# Fitting an antibody to an arginine-rich surface

How do you grip a patch of protein where positive charges sit right beside greasy side chains? Arginine alone poses the problem, since its charged tip seeks polar partners while its long stem can rest against nonpolar ones. Our site mixed arginines with leucines and exposed backbone, and it belonged to a bacterial thioredoxin-like fold domain-containing protein.

Here was the target: MPRPVQVAVVENPGCHFCDDAQAVLAGLVSEGHTIEVTSLDARAADGQALMREHRAAMTPLVLVDGSFFSQGRLPRRKLLRLLGA

And here was the starting antibody Fv: VH: EVQLVESGGGLVQPGGSLRLSCAASGFTFSDYDMNWVRQAPGKGLEWVSWIGKSGSSAYYADSVKGRFTISRDNAKNSLSLQMNSLRDEDTAVYYCAREGYGVPEIPFEVWGQGTTVTVSS VL: DIQMTQSPSSVSASVGDRVTITCRASQGINNQLAWYQQKPGKAPKFLIYAASRLGSGVPSRFSGSGSGTDFTLTISSLQPEDFATYYCLQDFDIPLTFGGGTKVEIK

The predicted pose of the binder on its target:
């Protein structure tokens, strides 16, 4: 069995792009994609560390299997390409 | 040299079917996602369909969903588009197009020269 | 769907002119915009990806800029081989959508 794709979302409260990203990910899960989503607060120590490590200037910062995927608006096509490979 | 060559276009009546083919050469076909893009006479470009490198996932424009099926045979370096229930508005030149890889990714980096489909009663 | 509005629809220009073409997305697409050139009877040719990155072999007189919703393609000094129709494309979401095209014609 293939393990789920690990998606980490570093986010802020009240962030419209973050809400949109979570909605995209939830939709993909409901469509049957095997994704595990982890949310981290960009203001907490762990979230701040990830933002620094990946030199992110904006939220959401999205990581896939620990690697930088996007910041700002989550590009849905890029994610669909990754999942359909 | 990287090449994409489409074939299978022709004249067909509304409600008819055609199968388009795209022969790929000069690169490792199974490493690349593929697309079909069409252009109606005197009009702009319209994305039709995408298929992932393994052939296991595909997406379609709403205007062709349920009527068109994209497929690939990686052993034969071949991309196909099965077009059923054809309509007048499907009249176009159909291009196959290869995605480029890079960071960030390149959409439609390499194009074939196209094959013409004419749907006319 | 993300609508791409391209302007102008055509422009008449002379060799050596600076030509600017704009493309506007109906919602933010980050920098996920590409530009293509097409001559009559030919397939489109890839020019620019990620809004500003030139494709291999593309002359440096071509440049792209913009992010979010507003994007431009600039040809700094128009050459005879640049008379063509130019299209923008967003690849931020499905369906992928092109602008309506800008025809660059000889004056």
């Amino acid at each position: 069995m293939p393990r789920p794709v690990q998606v980490a979302v570093v986010e802020n409260p009240g962030c419209h792009f973050c809400d949109d990203a979570q909605a995209v990910l939830a939709g993909l899960v409901s469509e049957g994609h095997t994704i595990e989503v982890t949310s981290l607060d960009a203001r907490a120590a762990d979230g701040q560390a990830l933002m620094r490590e990946h030199r992110a200037a904006m939220t959401p910062l999205v990581l896939v299997d620990g690697s930088f995927f996007s910041q700002g608006r989550l590009p849905r096509r890029k994610l669909l390409r990754l999942l359909g490979a | 040299e990287v090449q994409l060559v489409e074939s299978g276009g022709g004249l067909v009546q509304p409600g008819g079917s055609l199968r388009l083919s795209c022969a790929a050469s000069g690169f490792t076909f199974s490493d690349y996602d593929m697309n079909w893009v069409r252009q109606a006479p005197g009009k702009g470009l319209e994305w039709v369909s995408w298929i992932g490198k393994s052939g296991s996932s595909a997406y379609y424009a709403d205007s062709v969903k349920g009527r068109f099926t994209i497929s690939r045979d990686n052993a034969k370096n071949s991309l196909s588009l099965q077009m059923n229930s054809l309509r007048d508005e499907d009249t176009a030149v159909y291009y196959c197009a290869r995605e480029g890889y890079g960071v960030p990714e390149i959409p439609f980096e390499v194009w074939g020269q196209g094959t013409t489909v004419t749907v006319s009663s | 769907d993300i609508q791409m509005t391209q302007s102008p629809s055509s422009v008449s220009a002379s060799v050596g002119d600076r030509v600017t073409i704009t493309c506007r997305a109906s919602q933010g697409i980050n920098n996920q915009l590409a530009w293509y050139q097409q001559k009559p009877g030919k397939a489109p040719k890839f020019l620019i990806y990620a809004a500003s990155r030139l494709g291999s072999g593309v002359p440096s007189r071509f440049s792209g800029s913009g992010s979010g919703t507003d994007f431009t393609l600039t040809i700094s000094s128009l050459q005879p081989e640049d008379f063509a129709t130019y299209y923008c494309l967003q690849d931020f979401d499905i369906p992928l959508t092109f602008g309506g095209g800008t025809k660059v014609e000889i004056k």

The structures, and every verdict on whether binding rose, fell or held steady, came from computation rather than measurement. I'll mark heavy-chain residues H: and light-chain residues L:, and leave the target's unprefixed, numbering sequentially along each chain.

At the outset, the heavy chain's CDR-H2 loop lay against the target's C-terminal end, CDR-H3 offered acids to R77 and R81, and the light chain followed the stretch from R73 to L80.

## H:G52→Y

The first candidate put tyrosine into CDR-H2, and it was predicted to diminish binding. The glycine had only grazed G84. The new complex could not be placed reliably, so we can only suspect that a rigid ring fitted this spot poorly.

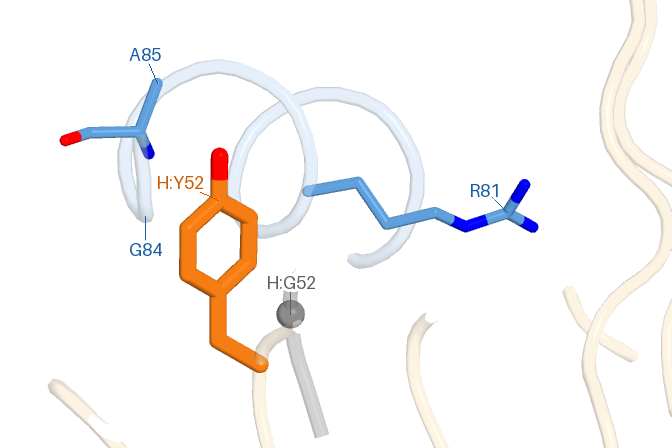
H:G52→Y is shown near R81, G84 and A85, with the old side chain gray, the new one orange and target residues blue. In every panel, a dashed line is a polar contact in that particular model; the text follows the consensus of the predictions, so the two can differ.

## L:L96→A

Trimming this CDR-L3 leucine to alanine made the modelled interaction weaker. The leucine had rested against R77. No dependable structure emerged, but a methyl group would plausibly offer the arginine less support.

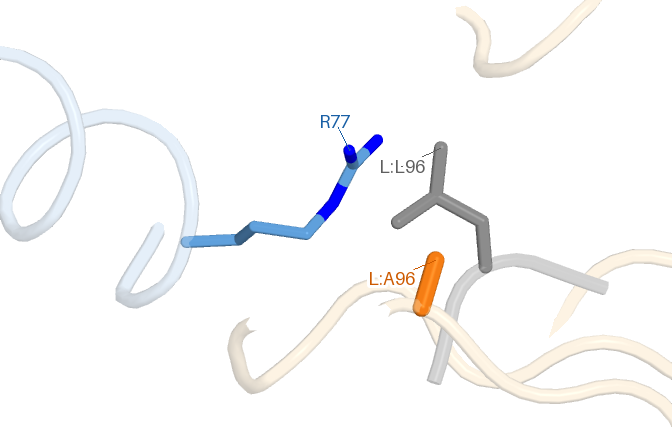
L:L96→A is shown beside target R77.

## L:F92→Y

Adding a hydroxyl to this CDR-L3 ring was strongly disfavored by the calculation. Phenylalanine had nestled against R73, L74 and P75, while its backbone hydrogen-bonded to the backbone of R76 and R77. The candidate's geometry was uncertain; perhaps that snug arrangement had no place for a polar tip.

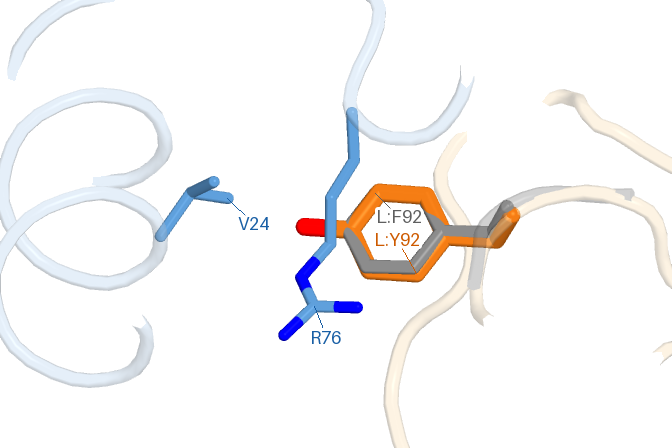
L:F92→Y appears with target V24 and R76, the old binder overlaid on the new pose.

## H:Y59→N

Back in CDR-H2, exchanging tyrosine for asparagine was predicted to destabilize the complex severely. The ring had leaned on L80, a helical leucine. A small amide probably could not replace that nonpolar surface, although there was no trustworthy pose to check.

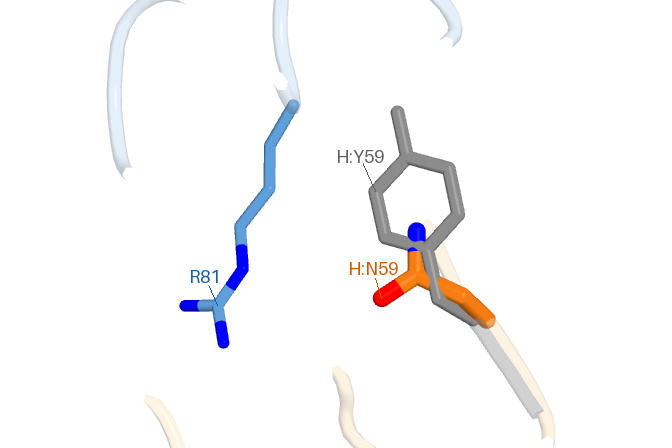
H:Y59→N appears with target R81, the old binder superimposed on the new pose.

## H:S57→F

Phenylalanine in place of a nearby serine was predicted to boost binding. The serine had touched G84, whereas the ring lay against G32 and H33, in another loop of the target.

Around it, H:W50 picked up packing against R77 and L80, and H:Y59 gained a hydrogen bond to E31. The light chain gave up the L:N30 hydrogen bond to R73 and the L:D91 salt bridge to R77. The added contacts apparently outweighed those losses, and this became the best design so far.

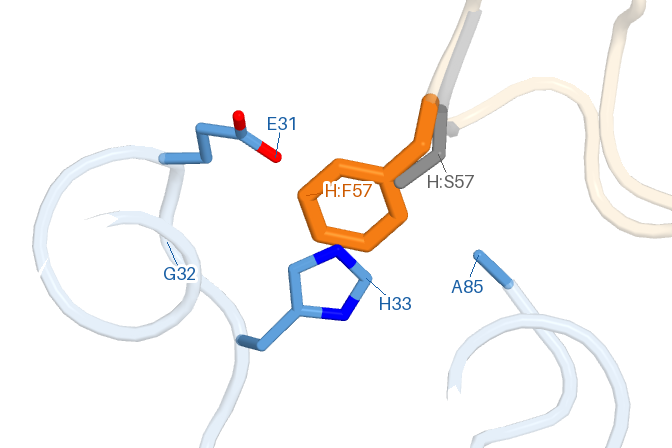
H:S57→F appears with target E31, G32, H33 and A85, the old binder overlaid on the new pose.

## L:D93→N

With H:F57 carried forward, turning a CDR-L3 aspartate into asparagine made the modelled interaction much weaker. Aspartate had packed against R76 and formed a salt bridge with it; asparagine merely brushed R76 and R77. H:K53 gained contact with G84, but H:W50 lost its packing against R77, L80 and R81. Because the acid and amide are so alike in size, charge was the likely difference.

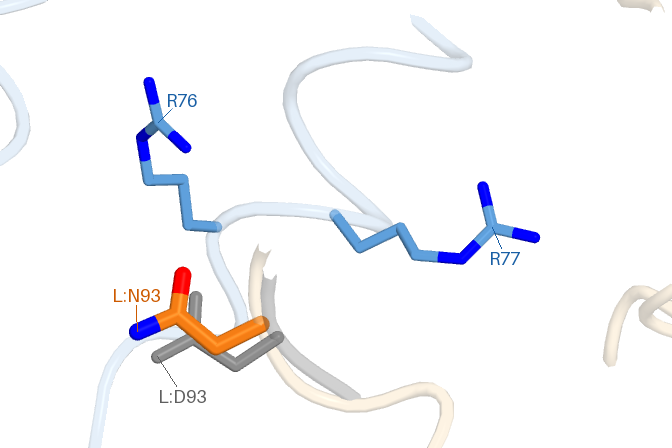
L:D93→N is shown with target R76 and R77.

## H:Y59→R

Arginine at H:59 was predicted to diminish binding sharply. In the best design so far, the tyrosine hydrogen-bonded to E31 and H33 as well as covering L80. The calculation settled on no convincing arrangement for arginine. Taken with the asparagine result, this suggested that hydrogen-bonding groups could not substitute for the ring.

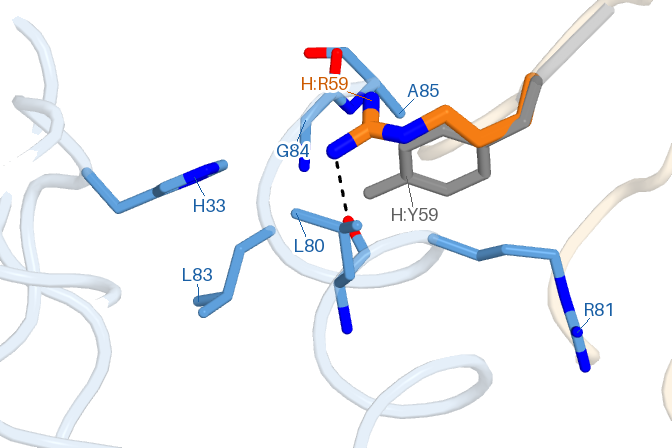
H:Y59→R appears with target H33, L80, R81 and L83 through A85, the old binder superimposed on the new pose.

## H:S56→N

Swapping this CDR-H2 serine for asparagine left predicted binding essentially unchanged. Neither residue kept a lasting contact with the target, so there was presumably little to gain or lose. The serine stayed.

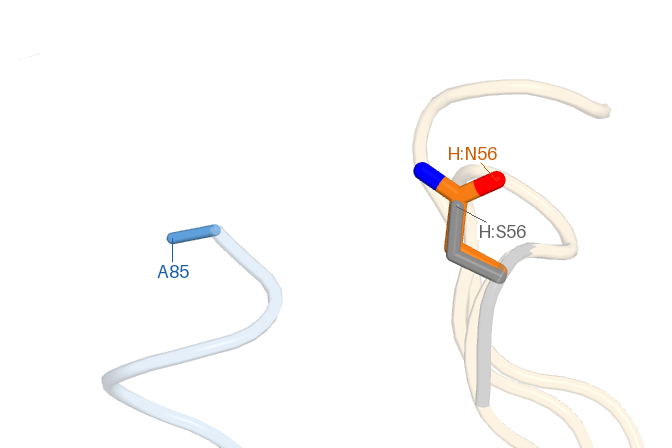
H:S56→N is shown with target A85.

## H:G52→K

Lysine at H:52 was favored by the calculation. Where glycine had made no persistent contact, lysine hydrogen-bonded to the backbone of L80, R81 and L83. Elsewhere, H:I106 gained a backbone hydrogen bond to R81, and H:Y59 lost its bond to E31.

Why lysine, when tyrosine had been disfavored? A target helix ended here, and the C-terminal end of a helix exposes carbonyl oxygens. A flexible chain with an ammonium tip could plausibly cap them in a way a ring could not, though tyrosine had been tried before H:F57 was present. The lysine was carried forward.

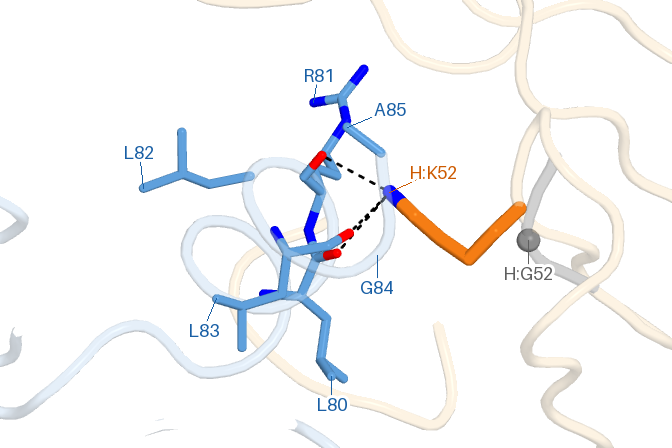
H:G52→K is shown with target residues L80 through A85.

## H:I106→L

Changing this CDR-H3 isoleucine to leucine left the modelled interaction about as strong as before. The backbone hydrogen bond to R81 disappeared, and leucine made no stable contact in its place, so that bond seemed to contribute little on balance. Isoleucine was retained.

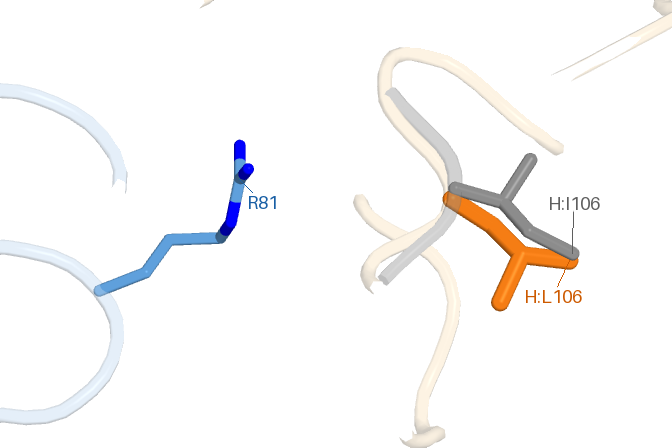
H:I106→L is shown near target R81.

## L:I94→Y

Tyrosine at this CDR-L3 position was predicted to destabilize the complex greatly. Isoleucine had touched L80 and made a backbone hydrogen bond to R76. Tyrosine lay against R77 and L80 but lacked that bond.

Now look across to the heavy chain. H:Y59 gained contacts with E31 and R76, while H:W50 lost its packing against R77, L80 and R81. The larger residue may have won its own contacts at the tryptophan's expense.

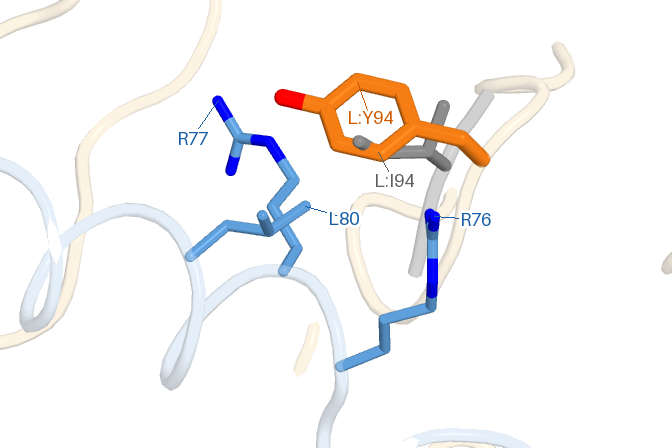
L:I94→Y is shown with target R76, R77 and L80.

## H:F57→S

Returning H:57 to serine was heavily disfavored by the calculation. The swap removed the ring that had covered G32 and H33, and no reliable pose remained. That packing seemed to matter even with H:K52 in place, and phenylalanine stayed.

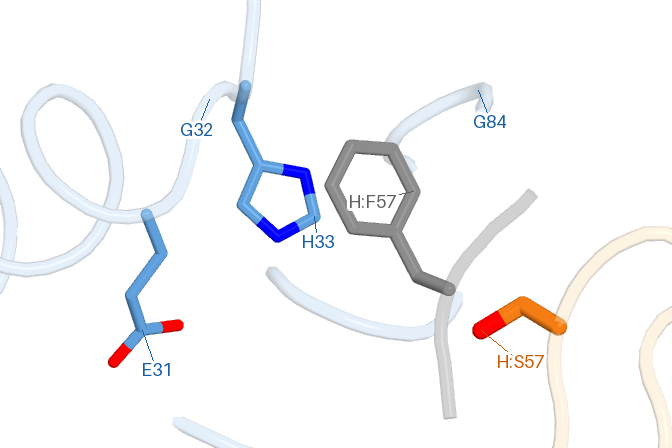
H:F57→S is shown with target E31, G32, H33 and G84.

## L:G28→N

In CDR-L1, replacing glycine with asparagine was predicted to diminish binding. Both residues made the same backbone hydrogen bond to R73, so the contacts did not explain the result.

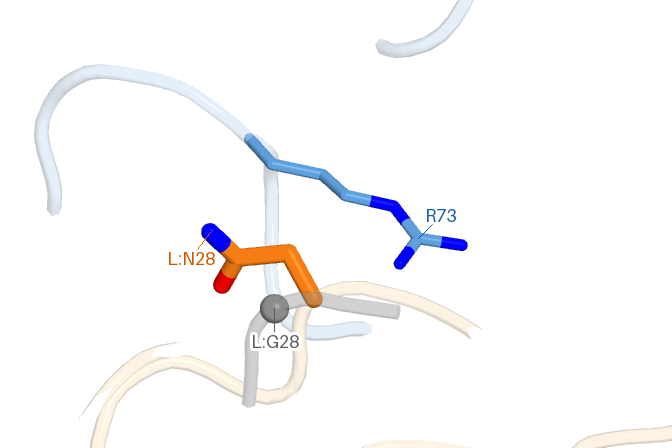
L:G28→N is shown beside target R73.

## H:E99→D

Shortening this CDR-H3 acid by one methylene was predicted to stabilize the complex. Aspartate kept the salt bridges to R77 and R81 and added packing against R81. That arginine also gained a salt bridge from H:D33 and a backbone hydrogen bond from H:G100, while H:Y59 recovered its bond to E31.

In exchange, R81 lost its packing with H:E105 and a salt bridge with L:D91, and L:I94 let go of L80. My reading is that the shorter acid let R81 settle more closely into the heavy chain. This candidate became the best design so far.

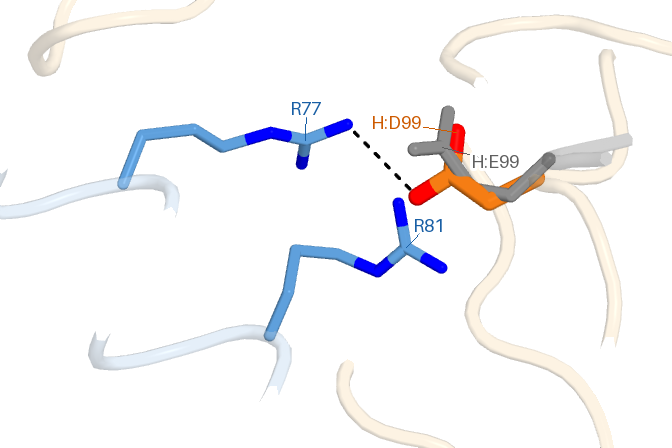
H:E99→D is shown with target R77 and R81.

## L:F92→D

With aspartate at L:92, the modelled interaction became far weaker. The acid formed a salt bridge with R73 and kept both the P75 contact and the backbone bonds, but the ring's packing against R73 and L74 was gone.

Farther out, L:D93 also paired with R73 and H:E105 touched R81, while the links from H:K52 to R81, H:E105 to K78 and L:D91 to R77 were lost. Together with the tyrosine result, this pointed to a need for a nonpolar ring, even beside an arginine.

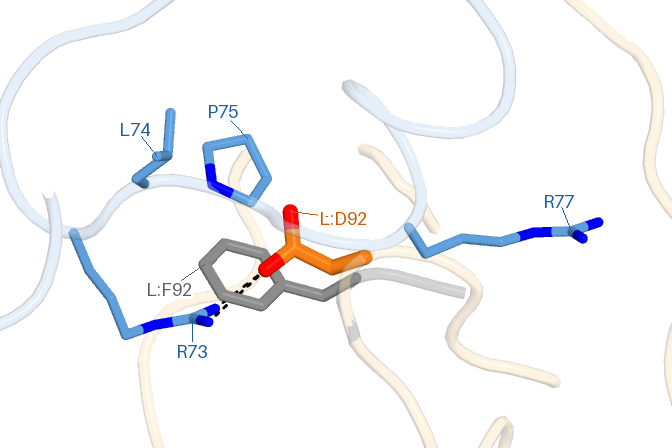
L:F92→D is shown with target R73, L74, P75 and R77.

## L:L96→Q

Glutamine at L:96 was disfavored by the calculation. It lay against R77 as leucine had, and L:D91 even gained a salt bridge to that arginine, so the contacts alone gave no explanation. Recalling alanine, we might infer that this position needed both bulk and nonpolar character.

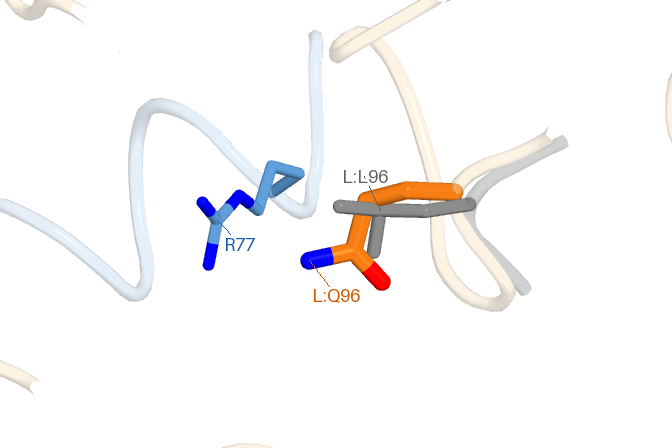
L:L96→Q is shown beside target R77.

## H:G52→K/H:S57→F/H:E99→D

The best design overall carried these three heavy-chain swaps, and its modelled interaction was far stronger than that of the start, with a confidently predicted interface.

Its sequence was: VH: EVQLVESGGGLVQPGGSLRLSCAASGFTFSDYDMNWVRQAPGKGLEWVSWIKKSGSFAYYADSVKGRFTISRDNAKNSLSLQMNSLRDEDTAVYYCARDGYGVPEIPFEVWGQGTTVTVSS VL: DIQMTQSPSSVSASVGDRVTITCRASQGINNQLAWYQQKPGKAPKFLIYAASRLGSGVPSRFSGSGSGTDFTLTISSLQPEDFATYYCLQDFDIPLTFGGGTKVEIK

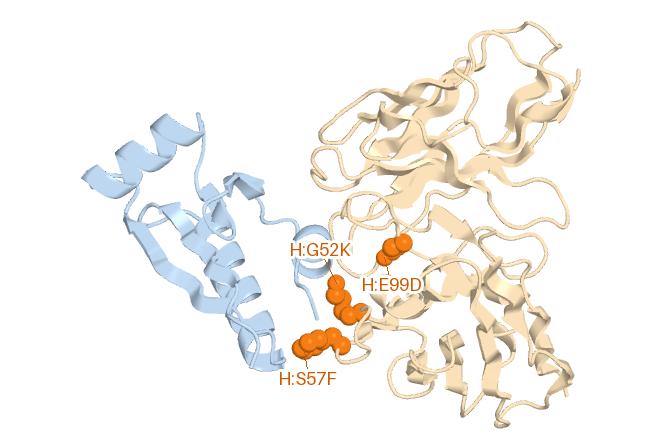
The whole complex is shown with the target pale blue, the binder pale orange and the side chains of H:G52→K/H:S57→F/H:E99→D as orange spheres.

So what did this target want? The predictions favored well-placed acids, with L:D93 facing R76 and the short H:D99 engaging R77 and R81. They favored rings around those charges: L:F92 on the R73–P75 loop, H:F57 on G32 and H33, and H:Y59 on L80. H:W50 was never swapped, but loss of its packing accompanied large predicted setbacks. They also favored nonpolar L:L96 against R77, glycine at L:28, and flexible H:K52 reaching the backbone at the helix end.

The calculations argued against neutralizing L:D93, putting tyrosine at H:52 or L:94, and trading nonpolar packing for polar groups, even when the trade offered a new salt bridge.